The target is bacterial 3-oxoacyl-ACP reductase.

Target sequence: MDIVINNGGGPPPGPIAGADLEIIEKQFRPIVISQLEIANAFLPGMRERGWGRILIISSSGVIQPIPGLGISNTLRSSLLGWAKTLATEVASDGVTVNAIIPGRIHTDRVNSIDANAAKNQGVTVEEIVERSHATIPAGRYGSVAEFSKVAAFLVSDCASYITGGSVRVDGGYIRSI

Starting minibinder sequence: QRDGKRLRERRAFVHSPDTQDFDTFLKFLRAALMVQFGVAAEDLKTTRVNENIVIFDILEEIE

Predicted starting complex, target first:
Amino acid sequence: MDIVINNGGGPPPGPIAGADLEIIEKQFRPIVISQLEIANAFLPGMRERGWGRILIISSSGVIQPIPGLGISNTLRSSLLGWAKTLATEVASDGVTVNAIIPGRIHTDRVNSIDANAAKNQGVTVEEIVERSHATIPAGRYGSVAEFSKVAAFLVSDCASYITGGSVRVDGGYIRSI
Amino acid sequence: QRDGKRLRERRAFVHSPDTQDFDTFLKFLRAALMVQFGVAAEDLKTTRVNENIVIFDILEEIE
Repeated sequence: MDIVINNGGGPPPGPIAGADLEIIEKQFRPIVISQLEIANAFLPGMRERGWGRILIISSSGVIQPIPGLGISNTLRSSLLGWAKTLATEVASDGVTVNAIIPGRIHTDRVNSIDANAAKNQGVTVEEIVERSHATIPAGRYGSVAEFSKVAAFLVSDCASYITGGSVRVDGGYIRSI
Repeated sequence: QRDGKRLRERRAFVHSPDTQDFDTFLKFLRAALMVQFGVAAEDLKTTRVNENIVIFDILEEIE
């Protein structure tokens, strides 16, 4: 049986109940540990200069778990705990640490997901997109441009008092407070 | 320093777990950062640390 490694790869999809713990352990390093190592390498310079911005592009699954992404939801949630903890430790040095949480942002990946769903359901891509838009209170996908502008704000001087938080850019999709 | 003016370097660390869309996002983020900080492309250094992490170094005049 062949194992195909996806070169864009996060963890494989699947339920968390009964998930292969060796896969979780293997994925813990690239998803979590490697990020912490690199942040720790750059952090002393930020603190010494008295200015820094750490931005984590998160996933809606850390708030509203995406069915079938059990390992991904688990591992990516750990980064929010790290980010909040780090934010409180470094705030007095002018370093902020925040997450930005995308909803459905119109990208090539979303186009591929919609096309595959249309194929699997025997409907047009337009019907899939219409259904997806209907699940979003704003009635549309977000653009990469509008998402990127929020990210730029979070790393700007204007966001100097925003730290330890997460900002949803989701058109109202996530229902919880 | 440049042209006798004092410069300071400010740093943003950006992480994404999803590499498929990250390059597209970074292109737009770089453009948005130039506007937000009022700097030209030559004053915004982008360093790709790995497939998931980018460092932006923003160089600005302080005189």

All structures and binding outcomes described here are computed predictions, and none comes from an experiment.

## Variant 1: Arg11Leu and Leu29Lys

The variant carrying Arg11Leu and Leu29Lys is predicted to fall far short of the starting design, which remains the running best. Originally, binder Arg11 rests against target Phe42 and Met46, and binder Leu29 against target Ala151 and Ala152. The variant cannot be placed reliably, so its contacts are unknown. Burying a charged lysine against two alanines may be costly, but either substitution could be responsible.

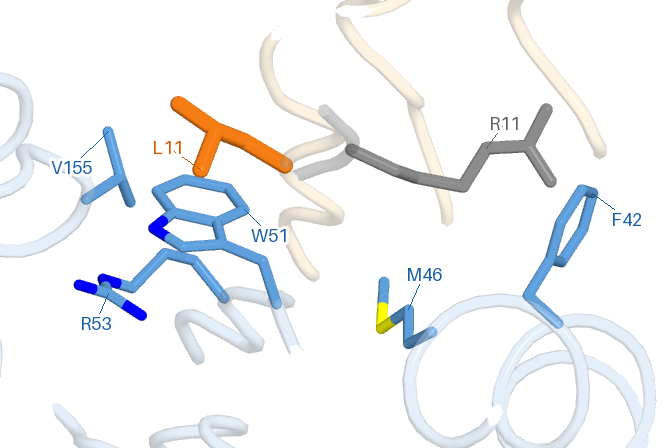
Arg11Leu overlaid on the earlier pose, with the old side chain in gray, the new one in orange, and target Phe42, Met46 and Trp51 in blue. These views use one predicted model apiece and draw its polar contacts as dashes; some don't hold up in repeat predictions, and the text doesn't count them.

## Variant 2: Glu9Tyr and Phe28Leu

With Glu9Tyr and Phe28Leu, the binder is predicted to hold the target about as tightly, and neither is kept. In the binder's first strand, Tyr9 trades a salt bridge to target Arg49 for packing against it. In the binder's helix, Leu28 covers target Val144 and Ala145 as phenylalanine does, suggesting that this patch does not require a ring.

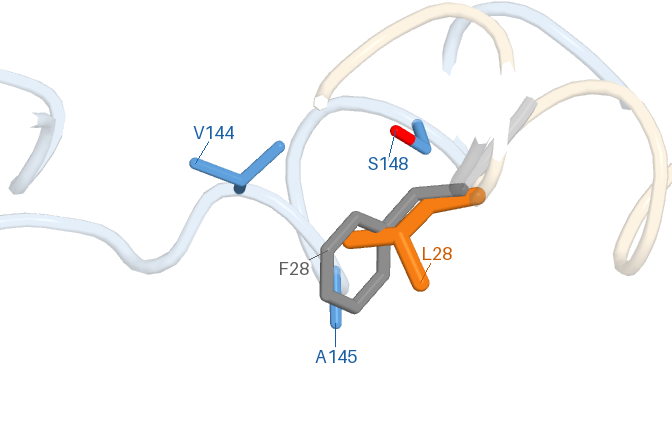
Phe28Leu beside target Val144, Ala145 and Ser148.

## Variant 3: Ala12Gln, Ala32Tyr and Asn52Thr

When Ala12Gln, Ala32Tyr and Asn52Thr are modeled, the complex is greatly destabilized, and the set is dropped. In the running best, binder Ala12 meets target Val155, binder Ala32 meets target Lys149, and the binder's loop residue Asn52 only grazes target Gln35. Larger side chains may not fit where the alanines sit, but the variant gives no dependable structure to confirm this.

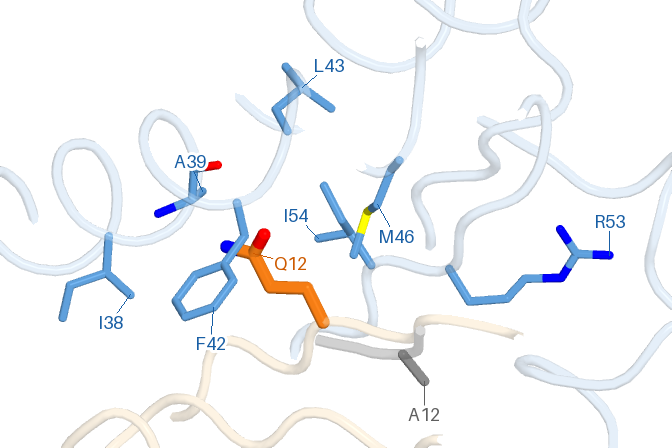
Ala12Gln overlaid on the earlier pose, with target Ile38, Phe42 and Ile54.

## Variant 4: His15Arg and Val49Ile

In the His15Arg and Val49Ile variant, predicted binding is about as strong as in the running best, which stays in place. Binder Arg15 preserves histidine's hydrogen bond to target Gln35 and its backbone pairing with target Leu55 and Ile57. It adds packing against target Ile56 and Leu79, perhaps offset by the nearby positive charge of target Arg76. In the binder's second strand, Ile49 touches target Ile38 and Phe42 just as valine does.

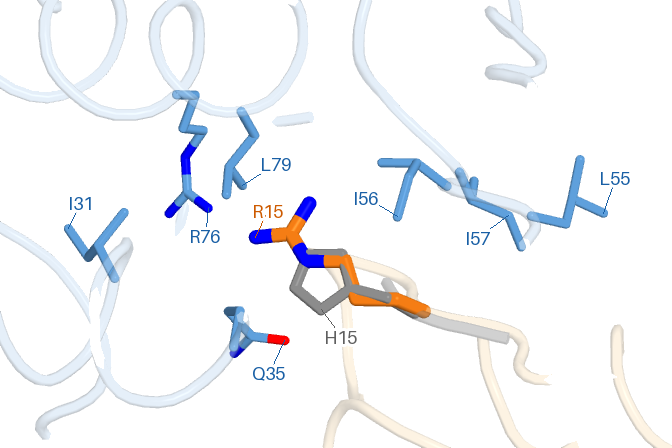
His15Arg among target Gln35, Ile56, Arg76 and Leu79.

## Variant 5: His15Leu and Ala32Leu

His15Leu and Ala32Leu leave the design a much weaker predicted binder, and both are discarded. No trustworthy pose emerges. Leucine at binder position 15 cannot make histidine's side-chain hydrogen bond to target Gln35, and at position 32 it adds bulk where alanine meets target Lys149. Either change could account for the loss.

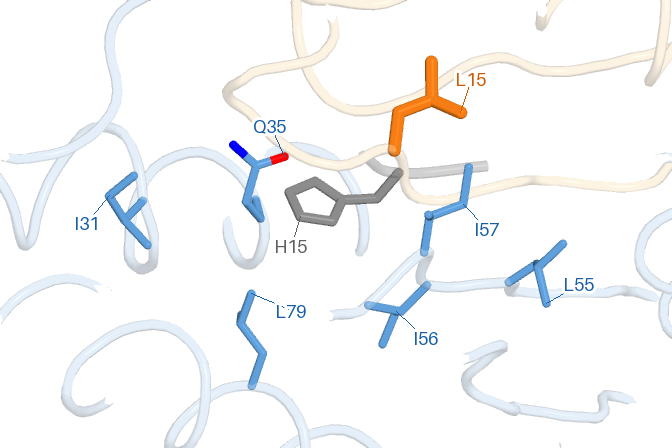
His15Leu overlaid on the earlier pose, near target Gln35, Leu55 and Ile57.

## Variant 6: Ala12Trp, Ile53Leu and Ile55Phe

Little effect on affinity is expected from Ala12Trp, Ile53Leu and Ile55Phe, and they are not carried forward. The binder moves, and its Trp12 reaches target Ile3 and Ile5 as well as Val155. In the binder's third strand, Leu53 gives up contact with target Gln35 and Ile38, while Phe55 meets target Met1 instead of Phe42. Gains at the target's N-terminus seem to balance the losses.

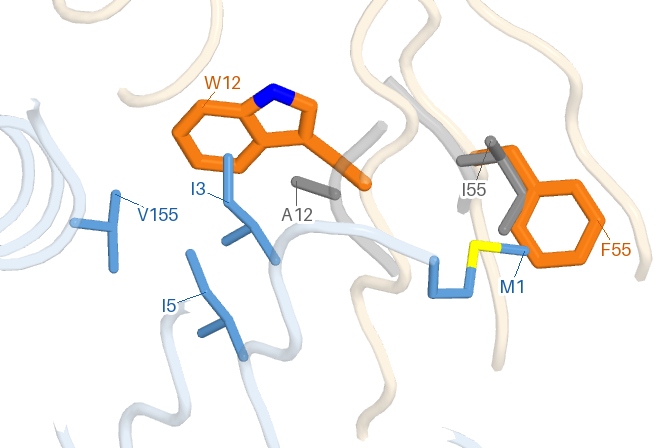
Ala12Trp and Ile55Phe near target Met1, Ile3, Ile5 and Val155, with the old binder overlaid on the new pose.

## Variant 7: Arg10Leu, Arg11Pro and Phe25Tyr

The set Arg10Leu, Arg11Pro and Phe25Tyr is predicted to underperform the running best and is set aside. Binder Leu10 still touches target Trp51 but loses the salt bridge to target Asp157. The pose changes, and binder Tyr25 leaves target Ile57 and Ala151 for Ile105, Thr107 and Val144. Backbone hydrogen bonds to target Arg53 and Leu55 also disappear. Proline lacks a backbone NH and suits strands poorly, so it may contribute, though its effect is not isolated.

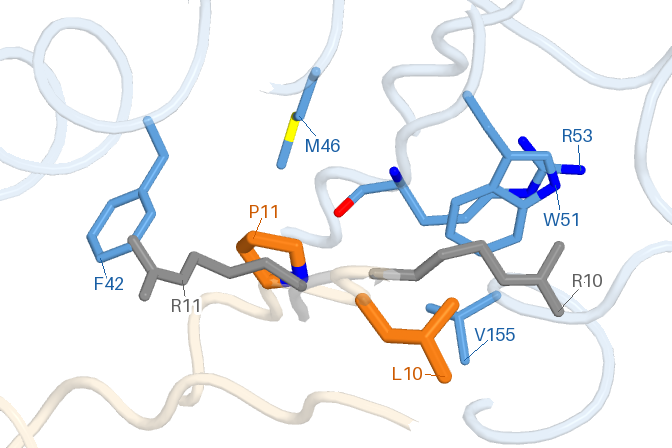
Arg11Pro and Arg10Leu near target Met46, Trp51 and Arg53, with the old binder overlaid on the new pose.

## Variant 8: Phe28His

With Phe28His alone, the modeled binder appears to bind about as tightly, and the running best is unchanged. Binder His28 lies against target Val144 and Ala145, as phenylalanine does. The site seems to tolerate a smaller, more polar ring without rewarding it.

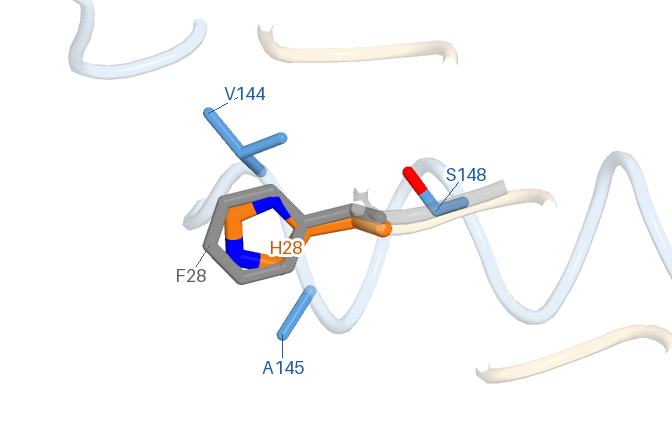
Phe28His beside target Val144, Ala145 and Ser148.

## Variant 9: Arg11Met, Phe25His and Phe28Leu

Modeling Arg11Met, Phe25His and Phe28Leu gives a less stable complex, so none is kept. The binder shifts, its Met11 moves to target Trp51, Arg53 and Val155, and salt bridges to target Arg49 and Asp157 are lost. Binder His25 no longer reaches target Ile57, Ser148 or Ala151, and binder Leu28 retains only target Val144. Since Phe28Leu is tolerated in variant 2, the other two substitutions are the likelier causes.

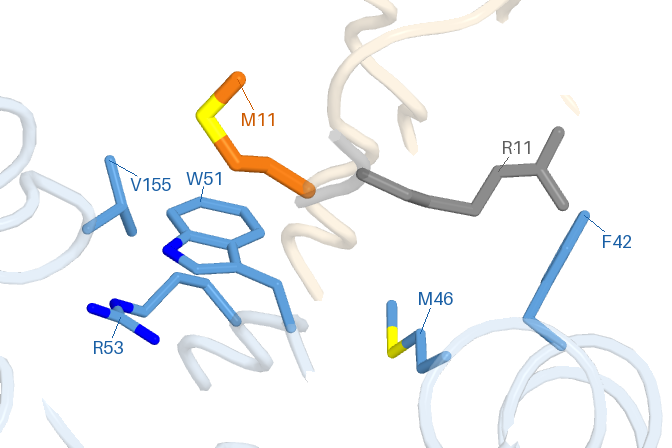
Arg11Met with target Phe42, Met46, Trp51, Arg53 and Val155.

## Variant 10: Pro17Glu and Ala32Gly

In the Pro17Glu and Ala32Gly variant, predicted binding is stronger, making it the new running best. In the loop after the binder's first strand, Pro17 only leans on target Arg76. In an adjusted pose, Glu17 keeps that contact, pairs its backbone with target Ile57, and hydrogen-bonds to target Ser58 and Ser59. Binder Gly32 loses alanine's contact with target Lys149 and just brushes target Ala152.

Replacing proline frees a backbone NH, which plausibly lets the strand pairing extend. Neither substitution is tested alone, however, so the gain belongs to the pair.

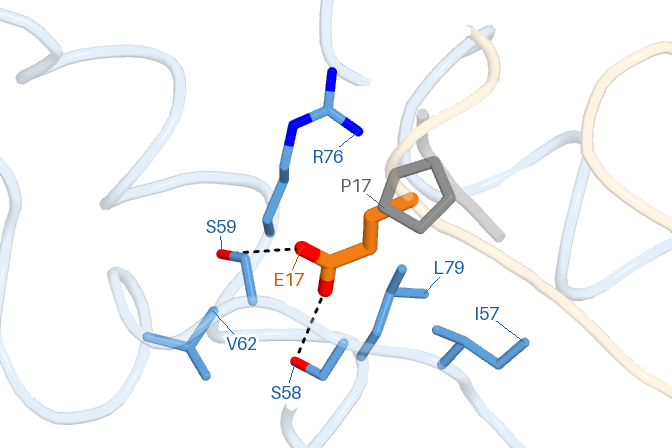
Pro17Glu among target Ile57, Ser58, Ser59 and Arg76.

## Variant 11: Gln20Glu

Gln20Glu leaves the design an about equally good predicted binder and is not adopted. The binder's loop residue still lies against target Arg109 and now forms a salt bridge with it. The attraction may do little more than repay the cost of drawing both charges away from water.

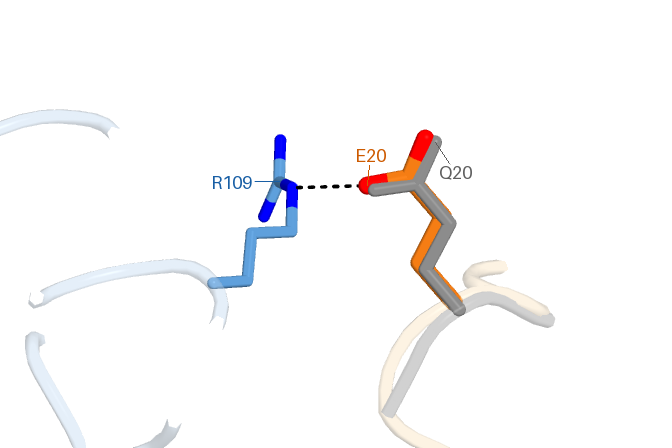
Gln20Glu beside target Arg109.

## Variant 12: Phe28Tyr

No appreciable change in affinity is expected from Phe28Tyr, so the running best stands. Binder Tyr28 covers the same target residues, Val144 and Ala145, and its hydroxyl finds no new partner. This fits the tolerance already seen with leucine and histidine.

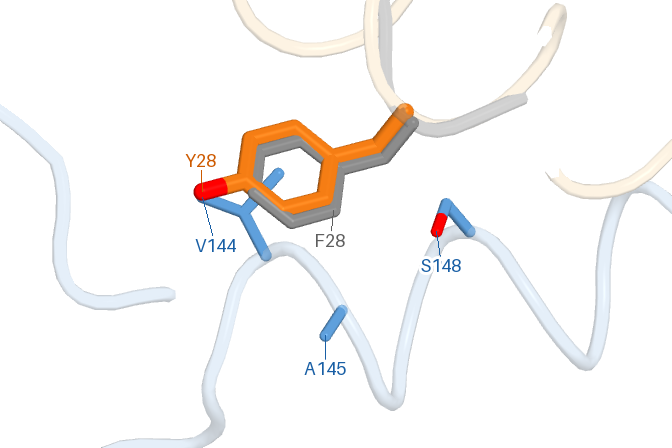
Phe28Tyr beside target Val144, Ala145 and Ser148.

## Variant 13: Gln36Glu

Gln36Glu is predicted to roughly match the running best and is not kept. In the binder's helix, Glu36 still sits against target Ala152 and Ser156 but loses glutamine's hydrogen bond to the serine. That bond apparently contributes little in this setting.

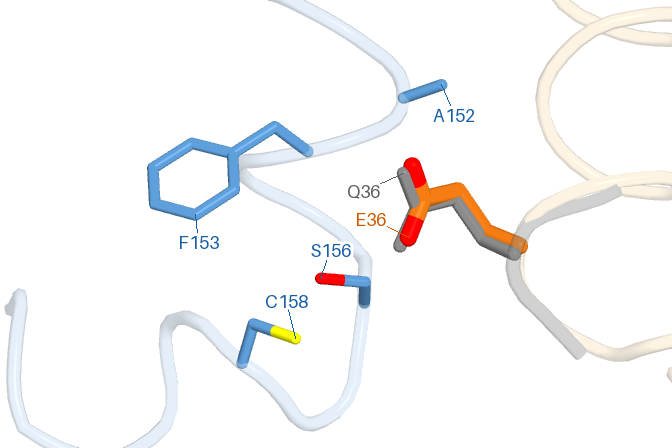
Gln36Glu near target Ala152, Phe153 and Ser156.

## Variant 14: Arg10Tyr, Leu29Ala and Leu33Phe

With Arg10Tyr, Leu29Ala and Leu33Phe, the binder is computed to bind about as tightly, and the running best stays. Binder Tyr10 loses the salt bridge to target Asp157 but adds packing against target Met1 and Ile3. Binder Ala29 hardly reaches the target, while Phe33 keeps leucine's contacts with target Ala152 and Val155. As the pose changes, the binder's first strand pairs with the backbone of target Met1, which may compensate for what is lost.

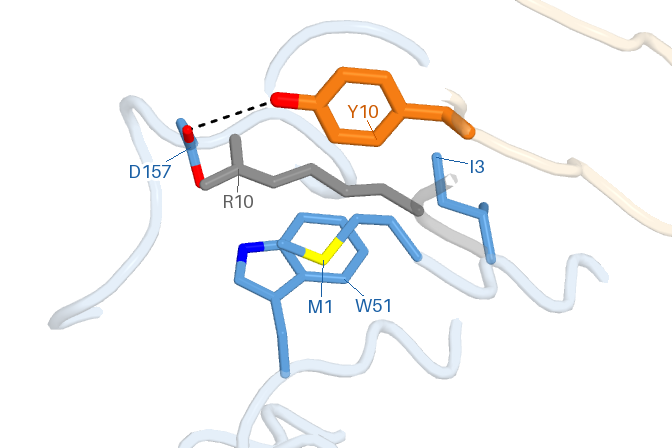
Arg10Tyr among target Met1, Ile3, Trp51 and Asp157.

## Variant 15: Leu29Gln

When Leu29Gln is modeled, the complex is stabilized, and this variant becomes the running best. Binder Leu29 offers only nonpolar contact with target Ala151 and Ala152. Gln29 instead lies against target Ile5 and hydrogen-bonds to the backbone of target Ser148. The binder also repositions: its Arg11 leaves target Phe42 and Met46 for Met1, its Arg10 meets target Asp2, and its Arg8 gains a salt bridge to target Asp157.

Here a single substitution earns the credit. Variants 6 and 14 approach the target's N-terminus without benefit, so glutamine's ability to both pack and hydrogen-bond may be what matters.

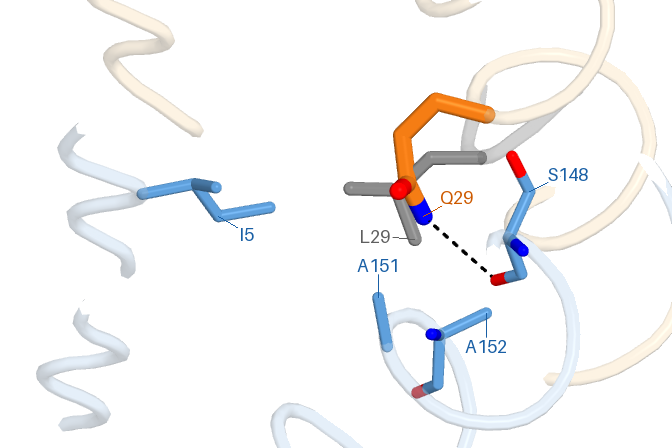
Leu29Gln among target Ile5, Ser148, Ala151 and Ala152.

## Variant 16: Gln29Leu and Glu63Asn

Gln29Leu and Glu63Asn leave the design a weaker predicted binder, so both are dropped. Binder Leu29 returns to target Ala151 and Ala152, losing the hydrogen bond to target Ser148, and binder Arg11 moves back to target Phe42 and Met46. Binder residue 63 has no lasting contact in either form, which points to the loss of glutamine as the cause.

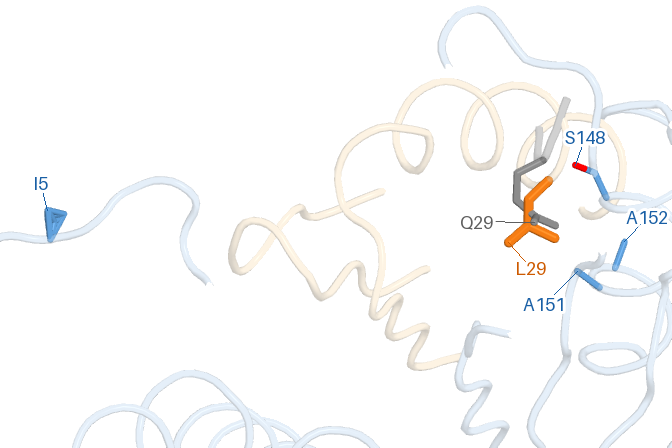
Gln29Leu among target Ile5, Ser148, Ala151 and Ala152.

## Variant 17: Phe28His, Gly32Ala and Glu63Asn

The expected effect of Phe28His, Gly32Ala and Glu63Asn on affinity is beneficial, and all three enter the running best. Binder His28 keeps the contacts with target Val144 and Ala145, and binder Asn63 still has no consistent partner. Where glycine scarcely touches the target, binder Ala32 nestles against target Ser148 and Lys149, and binder Gln29 also gains packing against that serine. The restored methyl group is a plausible source of the gain, although no variant isolates it.

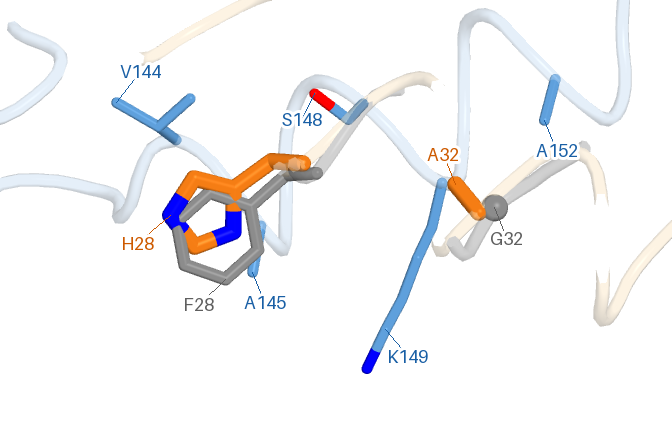
Phe28His and Gly32Ala beside target Val144, Ala145, Ser148 and Lys149.

## Variant 18: His15Trp, His28Leu and Gln29Leu

In the His15Trp, His28Leu and Gln29Leu variant, predicted binding is far weaker than in the running best, and the set is rejected. In the running best, binder His15 pairs with the backbone of target Ile5 and Asn7 and hydrogen-bonds to target Asn6. Trp15 pairs with target Leu55 and Ile57 instead, as the binder slips back toward its earlier placement.

Binder Leu28 preserves its position's contacts, but Leu29 again loses the bond to target Ser148. The drop exceeds that in variant 16, so tryptophan may add a penalty despite its broad packing against target Leu36, Ile56, Leu79 and Trp82.

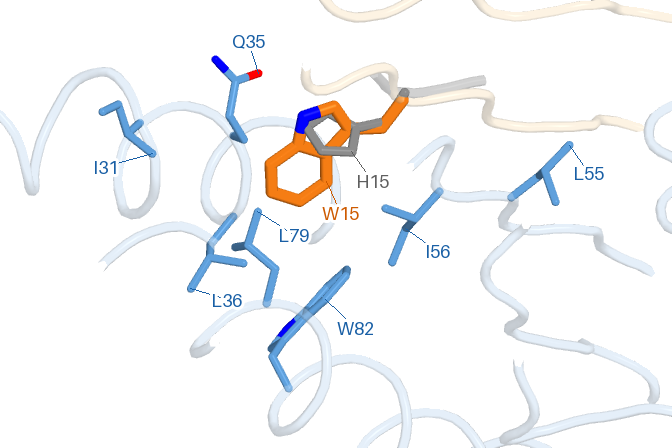
His15Trp near target Gln35, Leu36, Leu79 and Trp82, with the old binder overlaid on the new pose.

## The resulting design

The overall best is variant 17, which is predicted to bind far better than the starting design. It differs from the start by Pro17Glu, Phe28His, Leu29Gln and Glu63Asn.

Final sequence: QRDGKRLRERRAFVHSEDTQDFDTFLKHQRAALMVQFGVAAEDLKTTRVNENIVIFDILEEIN

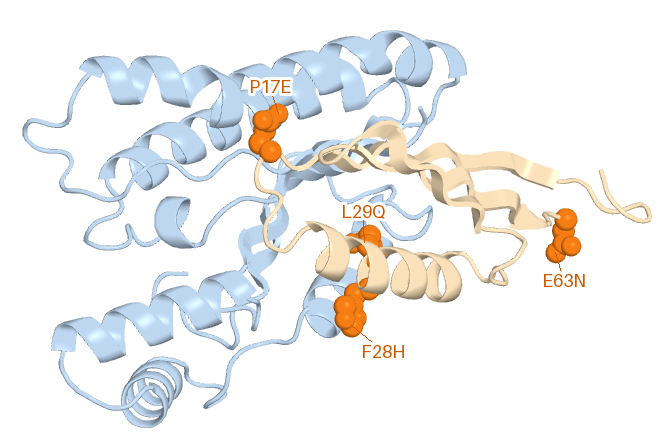
The whole final complex, with the target in pale blue, the binder in pale orange, and side chains that differ from the start as orange spheres.

## What this target wants from a binder

The predictions favor a binder whose first strand, around positions 11 to 17, pairs backbone to backbone with target residues Asp2 to Asn7. Along it, binder Phe13 supplies a nonpolar ring for target Met1, Ile38 and Phe42. Binder position 15 seems to prefer a polar, hydrogen-bonding side chain, and position 17 a residue with a free backbone NH, such as glutamate. Salt bridges flank the strand, from binder Arg8 and Arg10 to target Asp157 and from binder Asp18 to target Arg109.

On the binder's helix, the best-supported preference is glutamine at position 29, where a neutral amide reaches the backbone of target Ser148. The models also favor keeping binder Phe25 against target Ile57 and Phe147, and a small alanine at position 32 against target Ser148 and Lys149. Binder position 28 accepts phenylalanine, tyrosine, histidine or leucine, while a negative charge at position 20 or 36 brings no predicted gain.

The predictions argue against returning to leucine at binder position 29. They also suggest avoiding lysine there, bulky residues at 32, polar rings at 25, leucine or tryptophan at 15, and leucine, methionine or proline at 11. These further cautions are less certain, because each comes from variants with several substitutions.